Designing a nanobody against a DUF3052 domain-containing protein

The target is a DUF3052 domain-containing protein from a Vulcanimicrobiota bacterium: MKRGFRVAVIGGPRDFRRVLGALPSSARLTSRLTTAMAMIIAFAPRASALERSFARWKRALAMNGSLWICWPKRTSANASDIDENAVRRCALAHGLVDVKVCAIDATWSGLKCVYRLADRT

The starting nanobody, numbered sequentially along its chain, is: DVQLQASGGGSVQAGGSLRLSCVASQNILSTYLMGWYRQVPGSQRERVALIYRGIIEYAGSVEGRFTISRDNAKNSIYLQMNNLKPEDSAVYYCRAMSSSSYWGQGTQVTVSS

Predicted starting complex, target first:
Amino acid sequence: MKRGFRVAVIGGPRDFRRVLGALPSSARLTSRLTTAMAMIIAFAPRASALERSFARWKRALAMNGSLWICWPKRTSANASDIDENAVRRCALAHGLVDVKVCAIDATWSGLKCVYRLADRT
Amino acid sequence: DVQLQASGGGSVQAGGSLRLSCVASQNILSTYLMGWYRQVPGSQRERVALIYRGIIEYAGSVEGRFTISRDNAKNSIYLQMNNLKPEDSAVYYCRAMSSSSYWGQGTQVTVSS
Repeated sequence: MKRGFRVAVIGGPRDFRRVLGALPSSARLTSRLTTAMAMIIAFAPRASALERSFARWKRALAMNGSLWICWPKRTSANASDIDENAVRRCALAHGLVDVKVCAIDATWSGLKCVYRLADRT
Repeated sequence: DVQLQASGGGSVQAGGSLRLSCVASQNILSTYLMGWYRQVPGSQRERVALIYRGIIEYAGSVEGRFTISRDNAKNSIYLQMNNLKPEDSAVYYCRAMSSSSYWGQGTQVTVSS
């Protein structure tokens, strides 16, 4: 089977995970991280979750891939000690750069992070 | 099993616009990664645009000219293609992805100079 544009969705609300619950290993949208992922959509409900996991997410990301970090909006019932600035600082500290912020849905915000062009090999 | 029906292709002169539509047979837009791909003969299918919830990604060659959107009530995604160039000529496919991947039939886009 040819490898395609592989996308991982890690964590998040149960409605995001229902589709992924029975994924075979050959699936292109997965809840598991492999190597050289084209896109990772990772939910960080708290700053500690972000800090524990970021290095693993970065290692799984292809050099031309996109890492979307999602955190609860300040206005949501899930609001916590994580915000856009905390996510940006963590990404920059790990050598990625942020390129876009947007709402994911009514509950979550997201920050797109990529490898710096100079770091891509 | 998800069935996808793409439409809206055609012929236009360079600088013109087209709007592609893709209707899914099931209510999947909120949970599936949806997208548009294109293929010229002899090449692999190339990602054009993806949408997953509020996340939207474009290929660099189309960013600023193409806009992907969705209408959950109609179970449809769209690709608005503006300022078309001859290199945009291809068969365009919509795709729905979760644990499995489903492709629509292609719709031909031809841009003449």

Nothing here rests on binding measurements; every structure and outcome is a prediction.

1. What would you expect the swap I55V, in the binder's CDR2, to do to binding strength? Prediction: probably weaken it greatly. Isoleucine rests against the target's I41, W68 and I104, whereas the valine variant yields no reliable bound structure to explain the loss. The starting design remains the parent sequence, the best so far, on which each trial builds.

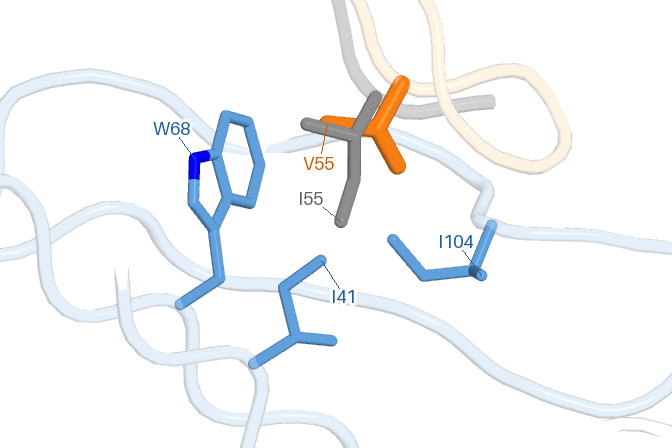
I55V overlaid on the parent's pose near target I41, W68 and I104, with the old side chain gray, the new one orange and target residues blue. Throughout, dashed lines are the polar contacts of just the one model drawn; the description keeps to bonds found in a majority of the models.

2. Is complex formation predicted to be favoured or disfavoured by S99F, in CDR3? Prediction: strongly disfavoured. Serine only grazes the target's A27 and L29, and with phenylalanine the binder cannot be placed with confidence. There may be too little room for a ring.

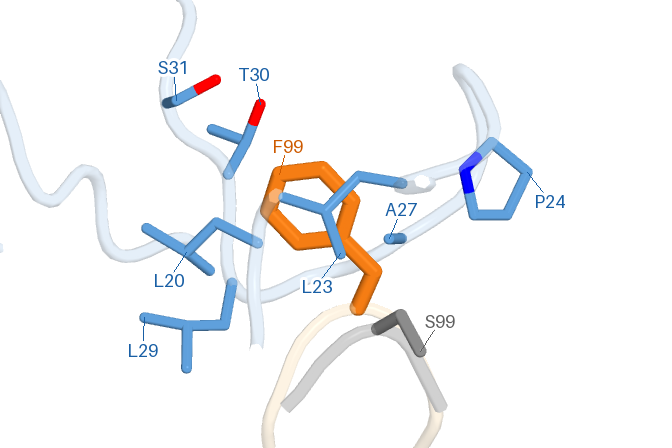
S99F overlaid on the parent's pose near target L23, A27 and L29.

3. With S98V, also in CDR3, does the modelled binder become less sticky toward the target? Prediction: no, about equally sticky. Serine brushes the target's A27 and L29, while valine leans on V19. The new hydrophobic contact brings no clear gain, so serine stays.

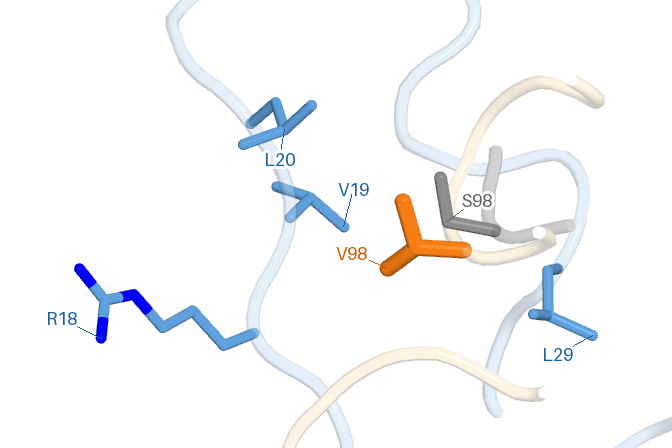
S98V with target V19, L20 and L29.

4. How would you expect M97A, in CDR3, to affect binding strength? Prediction: probably hardly at all. Methionine lies against the target's V7; alanine just skims V19, L23 and L29. The binder shifts, and its E57 stops packing against target K112. Methionine seems dispensable, though the parent sequence is unchanged.

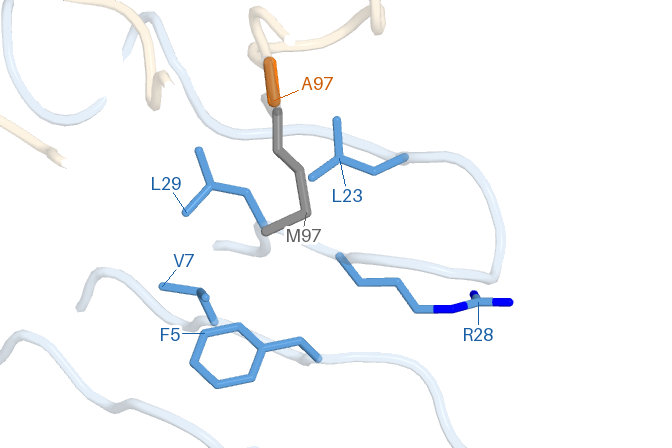
M97A with target V7, L23 and L29.

5. Does Y52L, in CDR2, favour or disfavour the predicted complex? Prediction: it favours it. Tyrosine contacts the target's F16 and I41, while leucine keeps F16 and trades I41 for V19. A smaller, branched hydrophobic side chain may fit better against these two helix residues. Y52L joins the parent sequence.

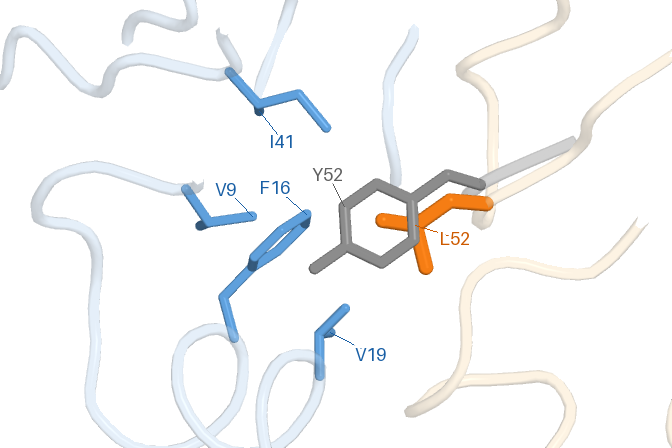
Y52L with target F16, V19 and I41.

6. Does I55F make the modelled binder less sticky? Prediction: yes, much less. Phenylalanine retains isoleucine's contacts with target I41, W68 and I104 and adds C70. However, the binder moves, bringing its M97 against target R28. The ring may be too bulky to fit without disturbing the rest of the interface.

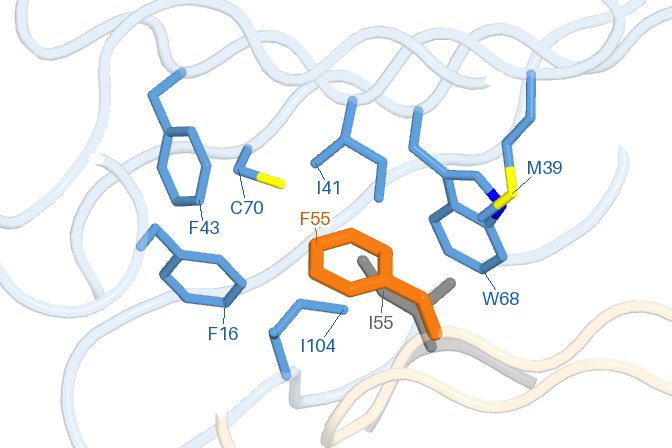
I55F with target I41, W68, C70 and I104.

7. What should T31R, in CDR1, do to predicted binding strength? Prediction: probably nothing. Threonine makes only glancing contact with the target's R18 and V19, and arginine only with V19. The new charge finds no partner, and threonine stays.

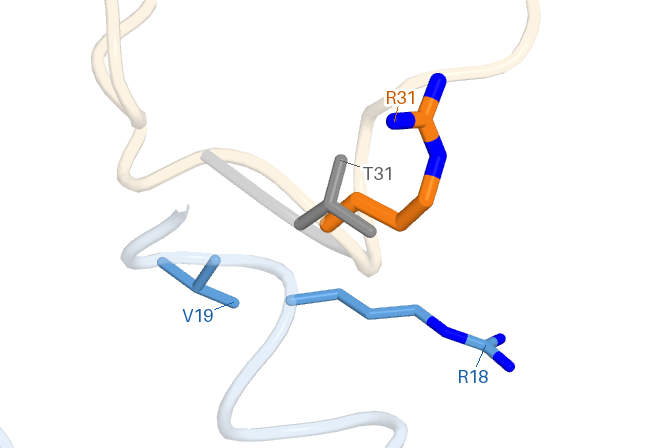
T31R with target R18 and V19.

8. Is the modelled complex favoured or disfavoured by I55L? Prediction: neither. Leucine, the same size as isoleucine, meets the same target residues, I41, W68 and I104. The backbone of binder I56 gains a hydrogen bond to target K100, without evident benefit. The swap is not carried forward.

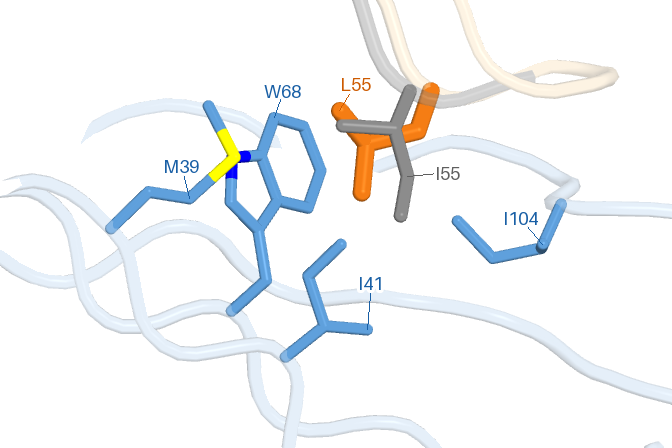
I55L with target I41, W68 and I104.

9. With E57K, in CDR2, would you expect a less sticky binder? Prediction: yes, far less sticky. Glutamate lies against the target's M39, hydrogen-bonds to S66 and W68, and forms a salt bridge with K112. Lysine gives no trustworthy complex, plausibly because it replaces that attraction with repulsion between positive charges.

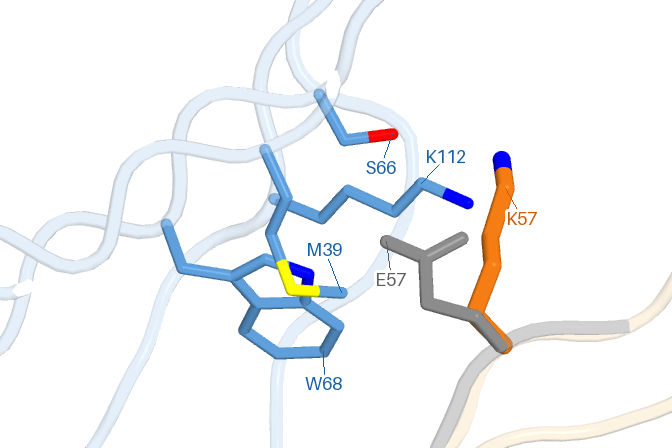
E57K overlaid on the parent's pose near target M39, S66, W68 and K112.

10. What effect on binding strength, if any, would you expect from S99G? Prediction: probably none. Serine lightly touches the target's L20, A27 and L29, and glycine is similarly loose beside V19, L23, A27 and L29. Together with S99F, this suggests that smallness matters more here than the hydroxyl. Serine remains.

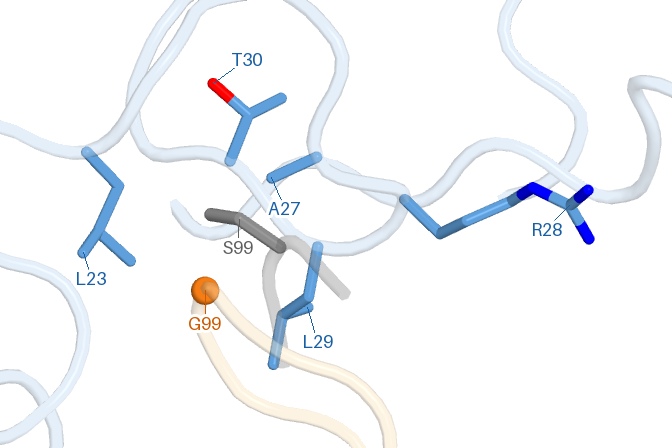
S99G with target L23, A27 and L29.

11. Is predicted complex formation helped or hindered by S98W? Prediction: hindered. Serine sits at the edge of the target's L20, A27, R28 and L29, whereas tryptophan presses on V19, L20 and L29. The added contacts do not explain the decline, but since valine is tolerated, crowding is a possibility.

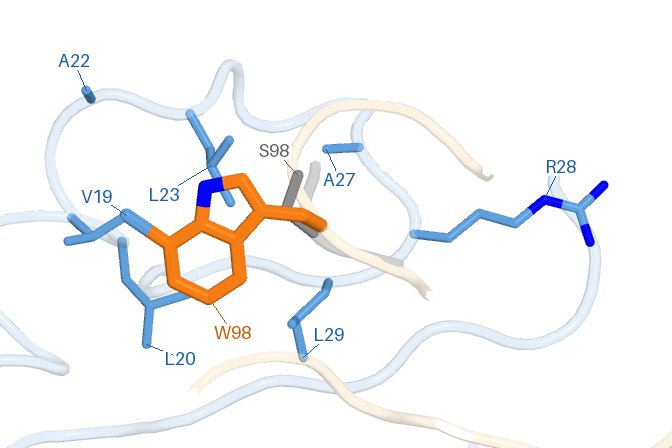
S98W with target V19, L20 and L29.

12. Does the L52K variant become less sticky in the model? Prediction: yes, by a wide margin. Leucine nestles against the target's F16 and V19, and no dependable binding arrangement emerges with lysine. Burying a charge against these nonpolar side chains is probably costly.

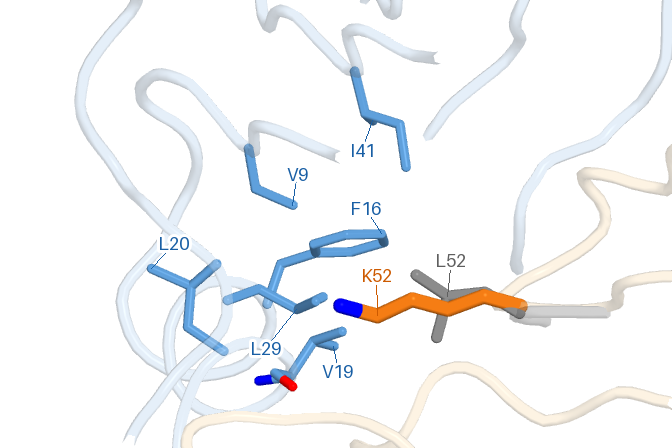
L52K overlaid on the parent's pose near target F16, V19 and I41.

13. What would you expect M97E to do to binding strength? Prediction: probably strengthen it. In the current parent sequence, methionine scarcely reaches the target's L29. Glutamate forms a salt bridge with target R28 as the binder repositions. Since alanine makes little difference here, the charge pairing is the likely source of the gain. M97E is carried forward alongside Y52L.

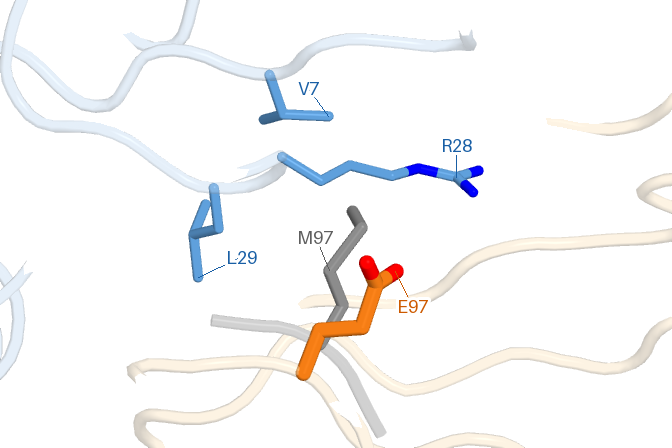
M97E with target R28 and L29.

14. Does L50P, in CDR2, favour or disfavour the computed complex? Prediction: it heavily disfavours it. Leucine rests on the target's F5, and the proline variant has no convincing docked structure. Proline lacks a backbone NH and restricts the chain's shape, so it may distort the nanobody as well as remove a hydrophobic contact.

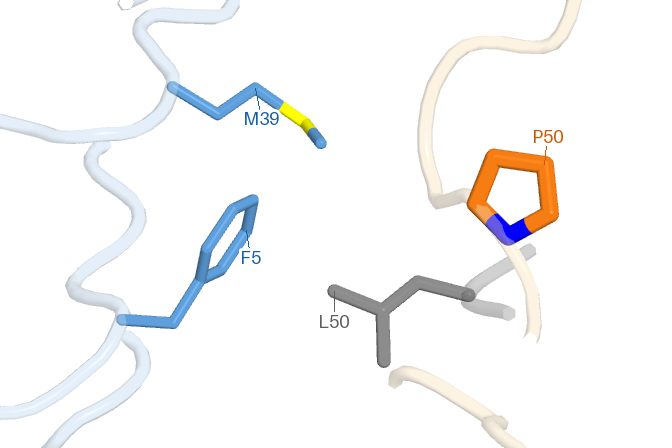
L50P overlaid on the parent's pose near target F5 and M39.

15. With L52F, is the binder expected to become less sticky? Prediction: yes, much less. Leucine now contacts the target's F16, and phenylalanine reaches both F16 and V19. Elsewhere, binder T31 loses target D15 and V19, and binder L33 loses target V7. The rigid ring may hold CDR1 away, consistent with leucine also outperforming tyrosine.

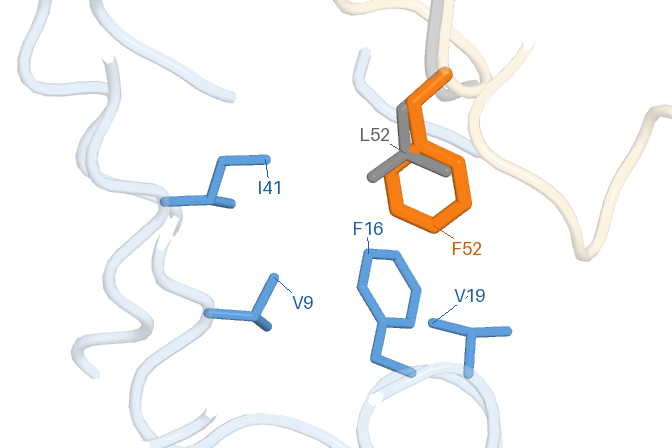
L52F with target F16 and V19.

16. What would you expect I55V to do to binding strength in the present parent sequence? Prediction: probably strengthen it. Valine keeps the target's I41 and W68 and exchanges I104 for M39. Binder L52 gains target V19, and binder R53 hydrogen-bonds to the backbone of target D15. In CDR1, T31 moves from target D15 and V19 to R18, while L33 loses target V7. The same swap fares very badly in trial 1, before Y52L + M97E, so its effect appears to depend on one or both of them. I55V enters the parent sequence.

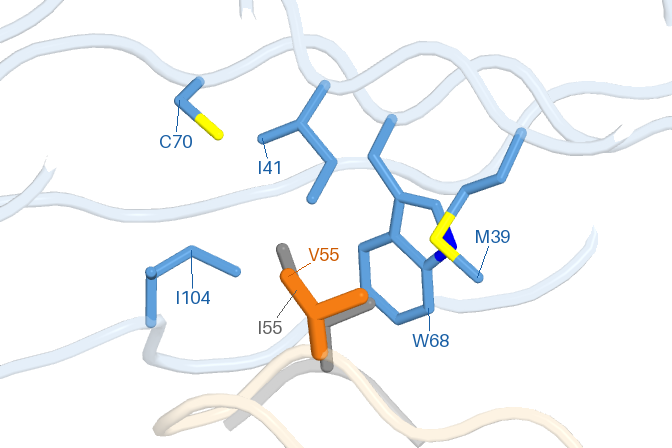
I55V with target M39, I41, W68 and I104.

17. Is complex formation predicted to be favoured or disfavoured by V55A? Prediction: strongly disfavoured. Alanine still touches the target's I41 and W68 but loses M39. Binder Y37 loses its hydrogen bond to target R28, T31 leaves target R18, and L52 slips from target V19 to I41. New contacts from binder L33 to target V7 and from the binder's I56 backbone to target W68 do not compensate. Alanine is probably too small to fill this site.

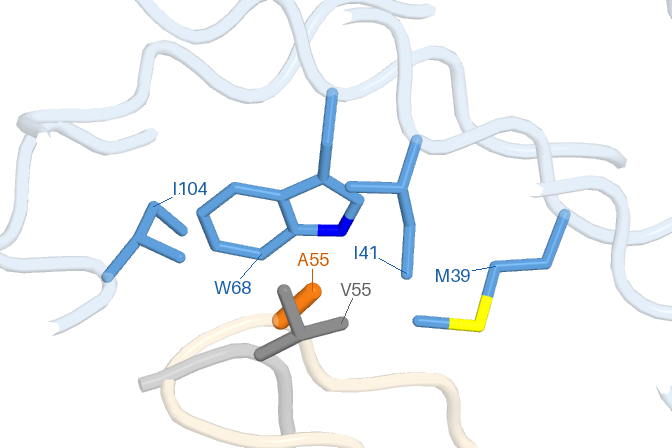
V55A with target M39, I41 and W68.

18. Does E57D leave the modelled binder less sticky? Prediction: yes, less sticky. Glutamate contacts the target's M39, hydrogen-bonds to S66 and pairs with K112. Aspartate lies against F5 and M39 and makes neither polar link, probably because it is one carbon shorter. Binder T31, L52 and R53 also lose their respective contacts with target R18, V19 and the D15 backbone.

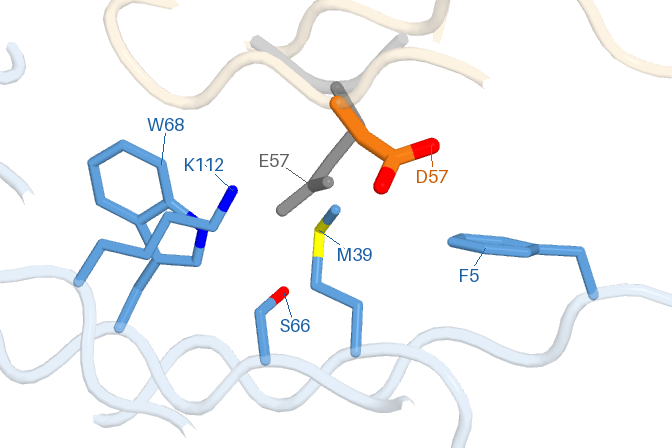
E57D with target F5, M39, S66 and K112.

The best design overall carries Y52L + I55V + M97E and is predicted to be far better than the start, with a confidently modelled interface: DVQLQASGGGSVQAGGSLRLSCVASQNILSTYLMGWYRQVPGSQRERVALILRGVIEYAGSVEGRFTISRDNAKNSIYLQMNNLKPEDSAVYYCRAESSSSYWGQGTQVTVSS

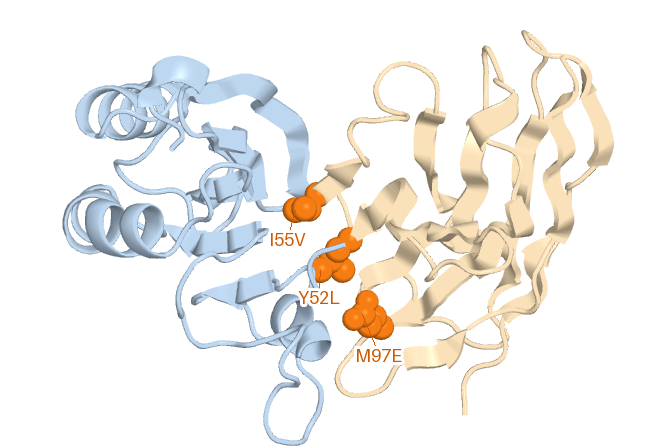
The final complex, with the target pale blue, the binder pale orange and side chains that differ from the start as orange spheres.

For this target, the predictions favour moderately sized aliphatic side chains in CDR2: leucine at binder position 52 against target F16 and V19, leucine at 50 against target F5, and, once L52 and E97 are present, valine at 55 against target M39, I41 and W68. They also favour glutamates at binder positions 57 and 97, paired with target K112 and R28. Binder R53 forms salt bridges with target D15 and D105, and binder G54 makes a backbone hydrogen bond with target I104, although no trial tests either position.

In the binder, the predictions argue against aromatic rings at 52, 55, 98 and 99, lysine at 52 or 57, and proline at 50. Side chains can also be too short, as alanine at 55 and aspartate at 57 suggest.